Antibody mutations against a Streptomyces maltotransferase domain-containing protein

The target was a maltotransferase domain-containing protein from an unclassified Streptomyces, possibly a single domain of it: GTDRWGAEVTPDAEGLWTYTVEAWGDPVTTWRHHAQIKIPAGMDTELVLEEGARLYERAATEVPSEQRQVLLIAAEHLRDDTRPATARLAAALTPQVDAVLSRYPLRELVTASEPLPLLV

The starting antibody Fv, numbered sequentially along each chain, was: VH: QVQLQQSGAELMNPGASVKISCKSTGYTATIFFLEWVKQRPGHGLEWMGEILLESVSTNHNEKFKGKAIFTADASSNTAYMELSSLTSEDSAVYYCARDELTDGRRLEYWGQGTLVTVSA VL: DVLMTQTPLSLPVSLGDQASISCRSSQTLSRGNSNYYVEWYLQKPGQSPKLLIYKVSNRFSGVPDRVSGSGSGTDFTLKISRVEAEDLGVYYCFQYGQYPFTFGGGTKLEIK

Structure prediction before any mutation:
């Protein structure tokens, strides 16, 4: 498909502005996609679940303290070896987890454009 | 403080259905499994299954598949269990239970129980 | 399913006695590690069960030192070193290491 991206920015003053465009990897989203395939298939389940727990712990470091527990609790559920792998995965895919990750995504491999001028 | 509050006692006819509620209060996070336990007089305790509130993912003791349906309303932190095709063997006290943390405890907090009596 | 066999069914005691309750699983509850997922509860008449011990030997908050748990493999034990009136009721063991989670049949601790 197309790799076009857009954003709208409204400067609040006249003059010469500069801006950059940044891109980054979203390793949690990548992991979630792979886990939703591998876990139901019974493939590498313990490795996938431990990888997810570690990713959620990393992601939690980017989250304000009052919301951090959401990701840390999800990581604990991913490691809960008393439950089937599908139940462990489900605890990492709740709407509460989704909301925190949407607001505070873990970023990896950040790249940026050269500064670009904008005259207002 | 964590509390689980269950709906009141039910007197039911054979063949009917009943829905029991369990409301969780005193929690700061909602990513938890809520467990259902049956106690018949003279027969001890039986684990019926569990529900993950936000995702409504369920796991059943196979013995109770087809008898019990678990649902939840995450916005009110309330779980429900519906029992169908009631017989005298369904006369019991039904408990909900959960833990506050995932540090190796399972049935840490218990509701007060809901007595279901199925008339002969 | 893992069968949890609890003995004795009834345990009459005098206050101050030591009490010992056995729970045996039909298979090991560990999957290649040394963790054993066994809880113990006390249920008094008209009340919900209350957690006493988790993961075999860890006392839950507020549980007195006279109550202890031990065991490994398939054999698990709850001990009360000096029985008091508040210890009376029905004790249940519970395994939560393998679906479906299962309870022992119960042991009624009662006065002679």
């Amino acid at each position: 498909g197309t790799d076009r991206w857009g954003a709208e920015v409204t400067p609040d003053a006249e003059g010469l502005w500069t801006y950059t465009v940044e891109a980054w990897g979203d390793p949690v989203t990548t992991w979630r996609h792979h886990a939703q395939i591998k876990i139901p298939a019974g493939m590498d389940t313990e490795l996938v679940l431990e990888e997810g727990a570690r990713l959620y712990e990393r992601a939690a470091t980017e989250v304000p303290s009052e919301q951090r527990q959401v990701l840390l609790i999800a990581a604990e559920h991913l490691r809960d070896d008393t439950r089937p792998a599908t139940a462990r995965l489900a605890a990492a895919l709740t709407p509460q987890v989704d909301a925190v990750l949407s607001r505070y995504p873990l970023r990896e491999l950040v790249t940026a454009s050269e500064p670009l001028p904008l005259l207002v | 403080q964590v509390q689980l509050q269950q709906s009141g006692a039910e007197l039911m006819n054979p063949g009917a259905s009943v829905k029991i509620s369990c409301k969780s209060t005193g929690y700061t996070a909602t990513i938890f499994f809520l467990e259902w336990v049956k106690q018949r007089p003279g027969h001890g305790l039986e684990w019926m299954g569990e529900i993950l509130l936000e995702s409504v993912s369920t796991n059943h003791n196979e013995k109770f598949k087809g008898k019990a349906i678990f649902t939840a309303d995450a916005s009110s932190n309330t779980a429900y269990m519906e029992l169908s095709s009631l017989t005298s063997e369904d006369s019991a006290v039904y408990y909900c239970a959960r833990d506050e943390l995932t540090d190796g405890r399972r049935l840490e907090y218990w509701g007060q129980g809901t007595l279901v009596t199925v008339s002969a | 399913d893992v069968l949890m066999t609890q003995t004795p069914l009834s345990l009459p005691v005098s206050l101050g006695d030591q009490a010992s309750i056995s729970c045996r699983s039909s298979q090991t509850l560990s999957r290649g590690n040394s963790n054993y997922y066994v809880e113990w509860y006390l249920q008094k008449p008209g009340q919900s069960p209350k957690l006493l011990i988790y993961k075999v030997s860890n006392r839950f908050s507020g549980v007195p030192d006279r109550v202890s748990g031990s065991g490994s493999g398939t054999d698990f034990t709850l001990k009360i070193s000096r029985v008091e009136a508040e210890d009376l009721g029905v004790y249940y063991c519970f395994q939560y290491g393998q679906y479906p989670f299962t309870f022992g049949g119960g042991t009624k601790l009662e006065i002679k």

Nothing here was measured; all structures and binding effects were computational predictions.

Trial 1. The thing to know about light Y99→W is that it weakened the predicted interaction. The CDR-L3 tyrosine had rested against target R83 and P84, while tryptophan kept only P84. Farther away, heavy E54 lost its hydrogen bond to target T94, so the larger ring may have shifted the overall fit.

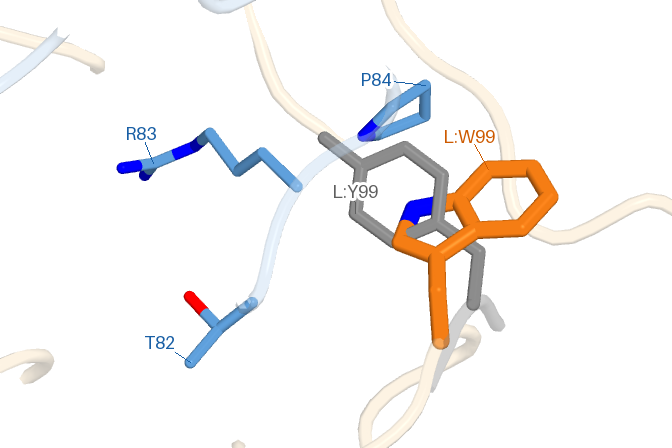
Light Y99→W is shown by target T82, R83 and P84, with the old side chain gray, the new one orange and the target blue. The close-ups each come from a single predicted structure, whose polar contacts are dashed; the text follows the consensus of the predictions, so the two can differ.

Trial 2. With heavy S57→R + light Y37→F + light Y96→K + light F101→W, predicted binding went down. The new arginine hydrogen-bonded to target T86, and the tryptophan met target R83. But removing the hydroxyl of light Y37 removed its hydrogen bond to target D81, and heavy E54 again let go of target T94. No single mutation could be blamed.

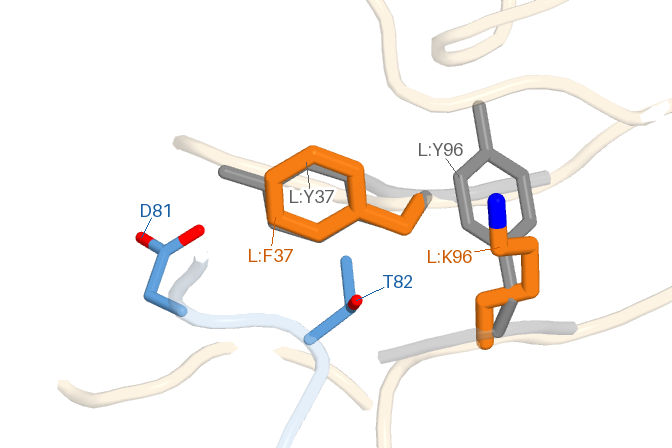
Light Y37→F and Y96→K are shown with target D81 and T82.

Trial 3. When heavy N59→D + light G97→L + light Y99→T + light F101→T was modelled, it came out level with the running best, still the starting design. Threonine gave up light Y99's packing on target R83 and P84, and the other positions had hardly engaged the target anyway. Heavy R106 also lost its salt bridge to target D80. The contacts did not explain why these losses were tolerated.

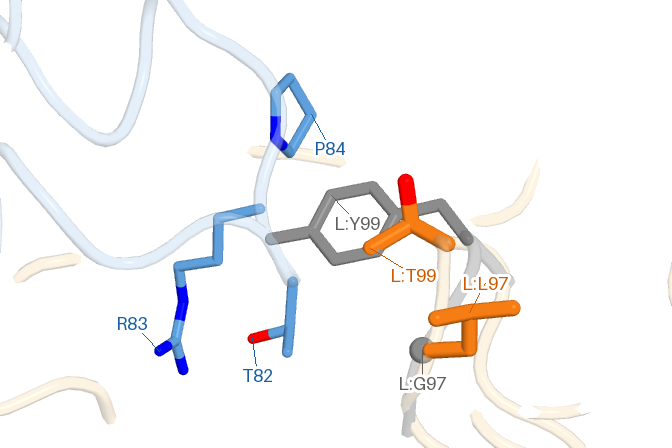
Light Y99→T and G97→L are shown with target T82, R83 and P84.

Trial 4. Heavy E54→S + light Y96→T weakened the modelled interaction. In CDR-H2, the glutamate had lain along target T94, P95 and Q96, hydrogen-bonding to T94 and the Q96 backbone. Serine merely leaned on T94. Since light position 96 only grazed the target either way, the missing carboxylate was the likelier cause.

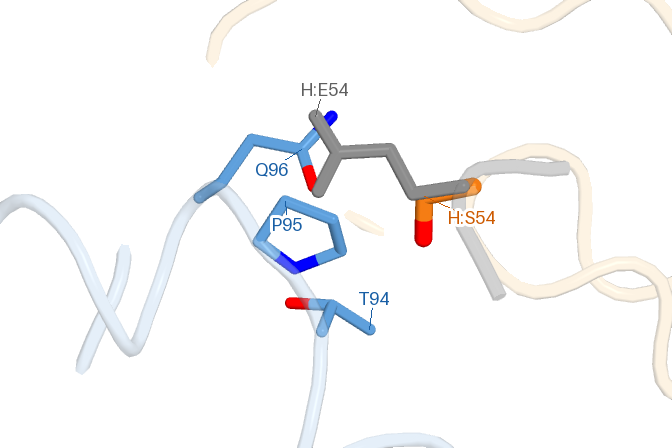
Heavy E54→S is shown with target T94, P95 and Q96.

Trial 5. What happened with heavy F32→A was that predicted binding fell. This CDR-H1 phenylalanine had only brushed target H77, so little direct contact was at stake. Yet heavy E54 lost its hold on target T94 and P95, suggesting that the bulky side chain helped position the binding loops.

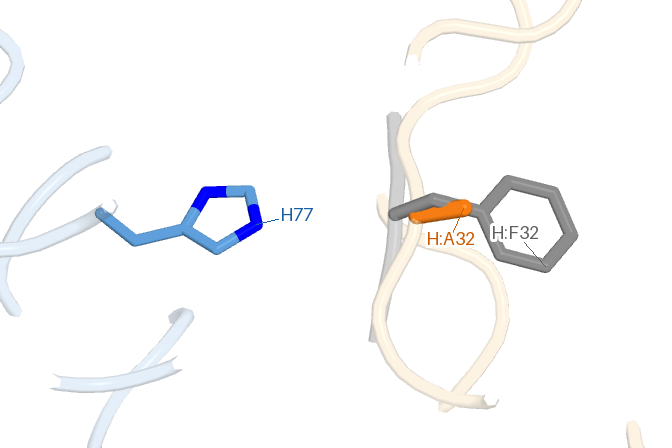
Heavy F32→A is shown with target H77.

Trial 6. Heavy S55→N + light R31→K came out ahead in the prediction and became the running best. The CDR-L1 arginine had made no lasting contact, whereas lysine lay against target D81 and hydrogen-bonded to its backbone. Heavy position 55 lost a faint touch on target T94. The new contact was a plausible benefit, though neither mutation was tried alone.

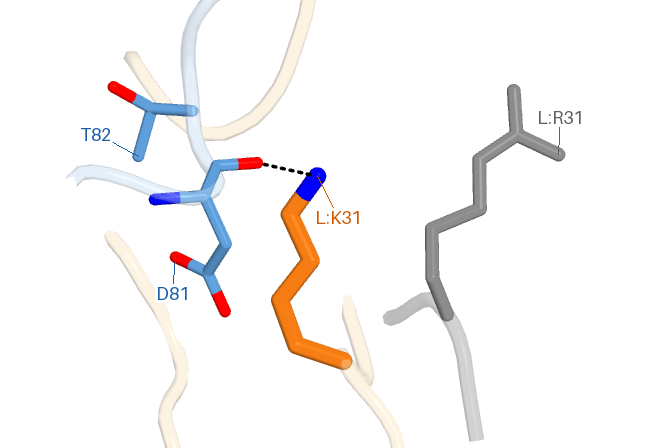
Light R31→K is shown with target D81 and T82.

Trial 7. Heavy E54→P + heavy V56→P + light Y37→E + light F101→Q greatly weakened the predicted interaction. Proline at heavy 54 could not keep the hydrogen bonds to target T94 and Q96, and proline at heavy 56 left target A90 and T94. Light E37 brought an acid near target D81, and the tyrosine's hydrogen bond there vanished. A constrained loop and charge repulsion may both have contributed.

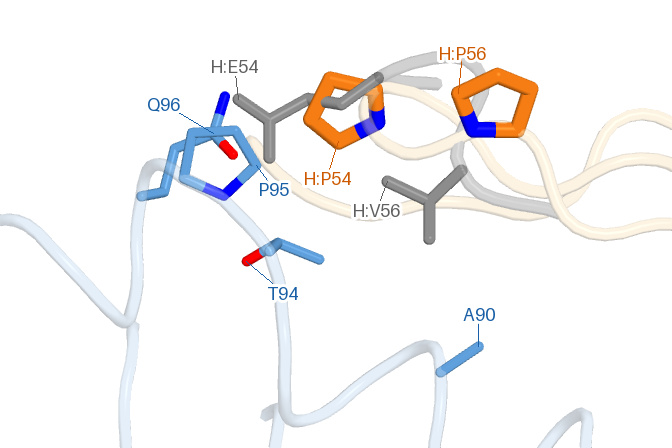
Heavy E54→P and V56→P are shown with target A90, T94, P95 and Q96.

Trial 8. With heavy I31→A + heavy L101→F + heavy R106→Y + light F101→R, predicted binding stayed put. Alanine kept the backbone hydrogen bond to target H77, which needs no particular side chain, and heavy F101 extended the packing to target I73. Heavy Y106 gave up the arginine's bonds to target D80 and T82, while light R101 bonded to T82 but placed a positive charge near target R83. Gains and losses may have cancelled.

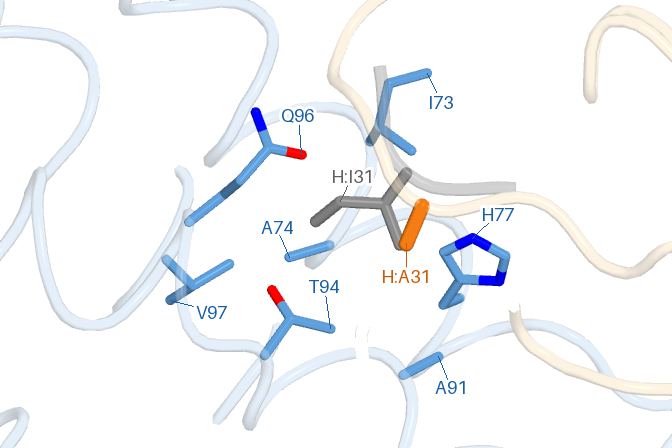
Heavy I31→A is shown among target I73, A74, H77, A91, T94, Q96 and V97.

Trial 9. Heavy D99→E, modelled alone, finished ahead and became the running best. Both acids at this CDR-H3 position formed a salt bridge with target R83, and glutamate also came close to the like-charged target D80. Meanwhile heavy I31 and F32 settled against target I73, and heavy E54 gained a hydrogen bond to target Q96. The extra methylene perhaps let the salt bridge hold while the other loops seated better.

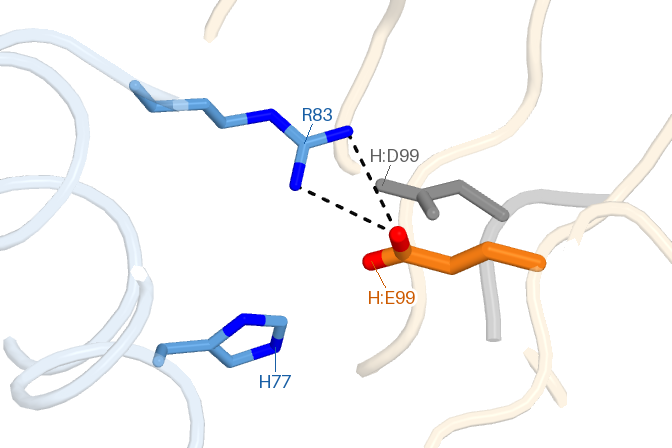
Heavy D99→E is shown with target H77 and R83.

Trial 10. Heavy F33→L + heavy E50→S + heavy L101→G + light K31→P sharply weakened the predicted interaction, and the antibody could no longer be placed reliably. In the running best, heavy F33 lay against target H77, R83 and A91, heavy E50 paired with R83, and light K31 touched target D81. Removing a ring and an acid from around R83 was a plausible cause, but the new contacts were unknown.

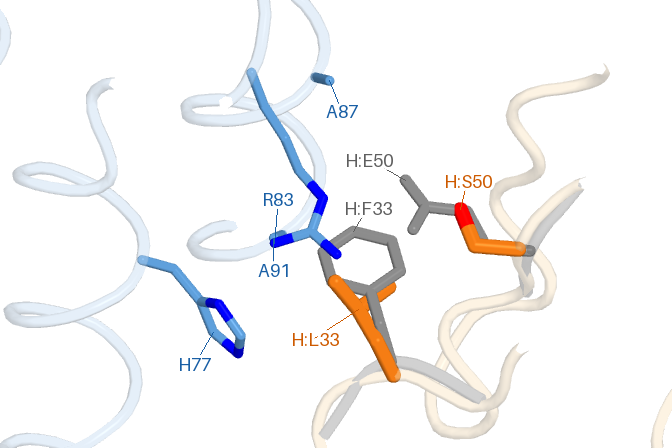
Heavy F33→L and E50→S are shown with target H77, R83, A87 and A91, the variant laid onto the earlier design's pose.

Trial 11. What happened with heavy F32→M + heavy E50→D was that predicted binding held steady. The shorter acid still reached target R83. Methionine lost the packing on target I73, and heavy E54 lost its hydrogen bonds to target Q96, without evident cost. Set beside the earlier alanine, this suggested that heavy 32 needed bulk more than a ring.

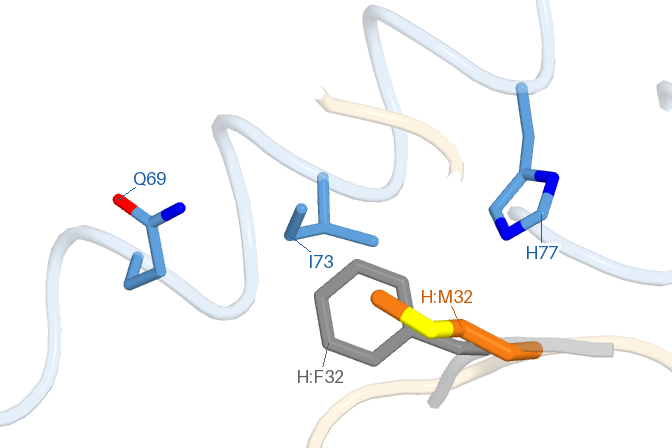
Heavy F32→M is shown with target Q69, I73 and H77.

Trial 12. Heavy E54→D + heavy T102→L + light G97→F + light F101→Y came out ahead in the model and became the running best. Aspartate restored the hydrogen bond to target T94 and kept the one to the Q96 backbone. Where threonine had scarcely reached the target, leucine laid a hydrophobic side chain against target I73 and E76. The new tyrosine hydroxyl could account for a hydrogen bond to the target T82 backbone, while light F97 stayed marginal. The credit belonged to the combination.

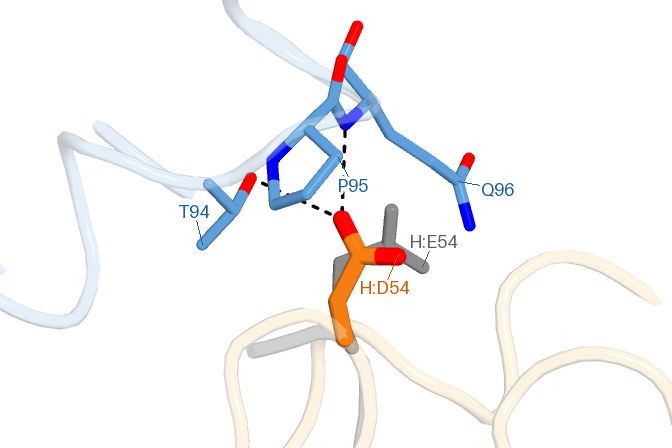
Heavy E54→D is shown with target T94, P95 and Q96.

Trial 13. The thing to know about heavy F33→W is that it left the predicted interaction about the same. Tryptophan kept the packing on target R83 and A91 but lost H77. The site apparently accepted a larger ring without rewarding it, and phenylalanine stayed.

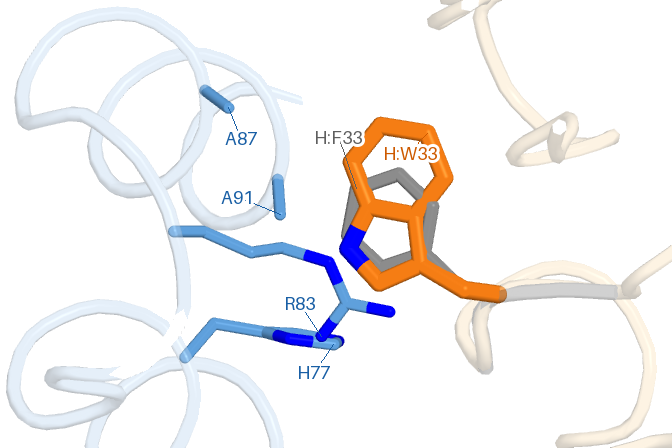
Heavy F33→W is shown with target H77, R83, A87 and A91.

Trial 14. With heavy F33→W + light K31→R, predicted binding again stayed put. Tryptophan behaved as before, and arginine kept the lysine's contacts while adding a salt bridge to target D81. That extra pairing brought no clear gain, and the result cautioned against crediting lysine alone for trial 6.

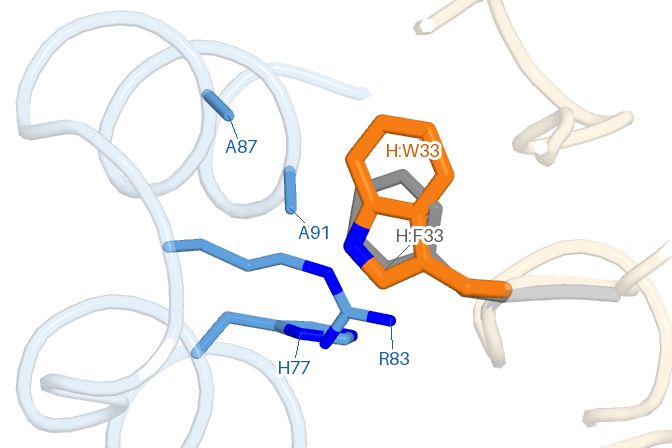
Heavy F33→W, from the paired mutations, is shown with target H77, R83, A87 and A91.

Trial 15. Heavy F33→L + heavy L102→F came out far behind the running best in the prediction, with no dependable bound arrangement. Both residues had packed on the target, F33 around R83 and L102 against I73 and E76. Leucine at heavy 33 had now appeared in both such collapses, pointing to a need for an aromatic ring, though crowding by heavy F102 could not be excluded.

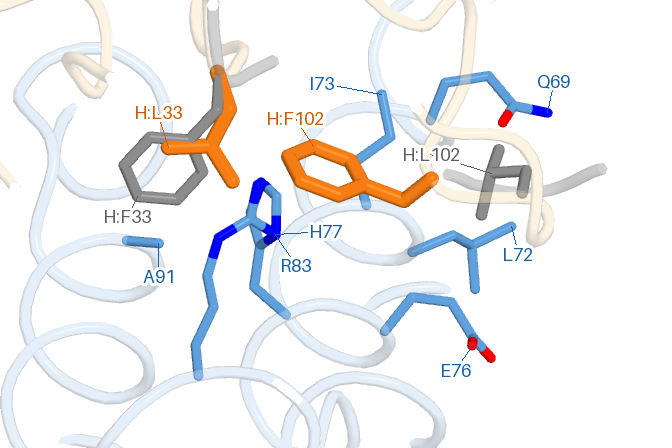
Heavy L102→F and F33→L are shown with target Q69, L72, I73, E76, H77, R83 and A91, the variant laid onto the earlier design's pose.

Trial 16. Light Y37→H left the modelled interaction essentially unchanged. Histidine kept the packing on target T82 and dropped the hydrogen bond to target D81. That bond therefore seemed dispensable here, and its loss alone was unlikely to explain trials 2 and 7. Tyrosine was retained.

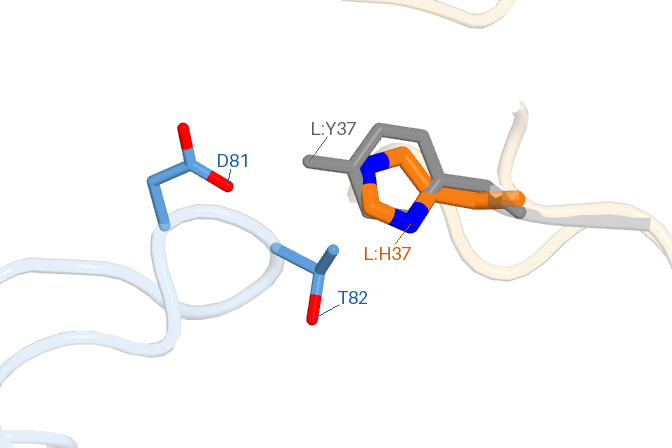
Light Y37→H is shown with target D81 and T82.

The overall best came from trial 12 and carried heavy E54→D + S55→N + D99→E + T102→L and light R31→K + G97→F + F101→Y. Its interface was confidently modelled, and it was predicted to bind far better than the start.

Its sequence was: VH: QVQLQQSGAELMNPGASVKISCKSTGYTATIFFLEWVKQRPGHGLEWMGEILLDNVSTNHNEKFKGKAIFTADASSNTAYMELSSLTSEDSAVYYCAREELLDGRRLEYWGQGTLVTVSA VL: DVLMTQTPLSLPVSLGDQASISCRSSQTLSKGNSNYYVEWYLQKPGQSPKLLIYKVSNRFSGVPDRVSGSGSGTDFTLKISRVEAEDLGVYYCFQYFQYPYTFGGGTKLEIK

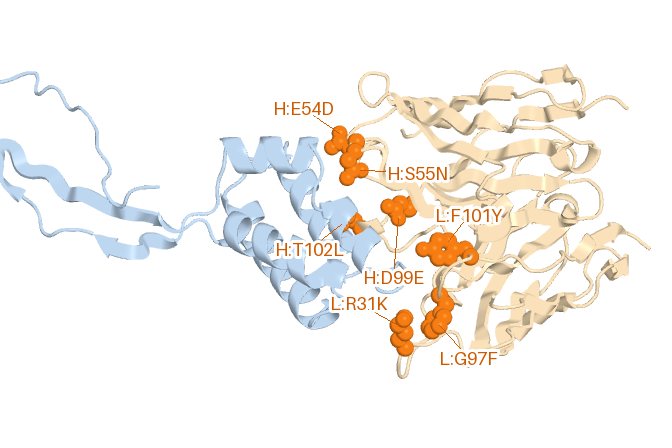
The final complex is shown with the target pale blue, the binder pale orange and the side chains that differ from the start as orange spheres.

So what did this target want? The predictions favored surrounding target R83 with acids at heavy 35, 50 and 99, with glutamate preferred at 99, and an aromatic ring at heavy 33. Along the target helix bearing I73, E76 and H77, they favored hydrophobic side chains at heavy 31, 32, 101 and 102, with bulk mattering at 32. At target T94 to Q96, they favored a carboxylate at heavy 54.

The target loop from D80 to T82 was met by basic residues at heavy 106 and light 31 and tyrosines at light 37 and 101, though several of these contacts appeared replaceable. The predictions argued against alanine at heavy 32 and tryptophan at light 99. Less certainly, because these came only in combinations, they argued against leucine at heavy 33, serine at heavy 50 or 54, prolines in CDR-H2, and an acid at light 37 facing target D81.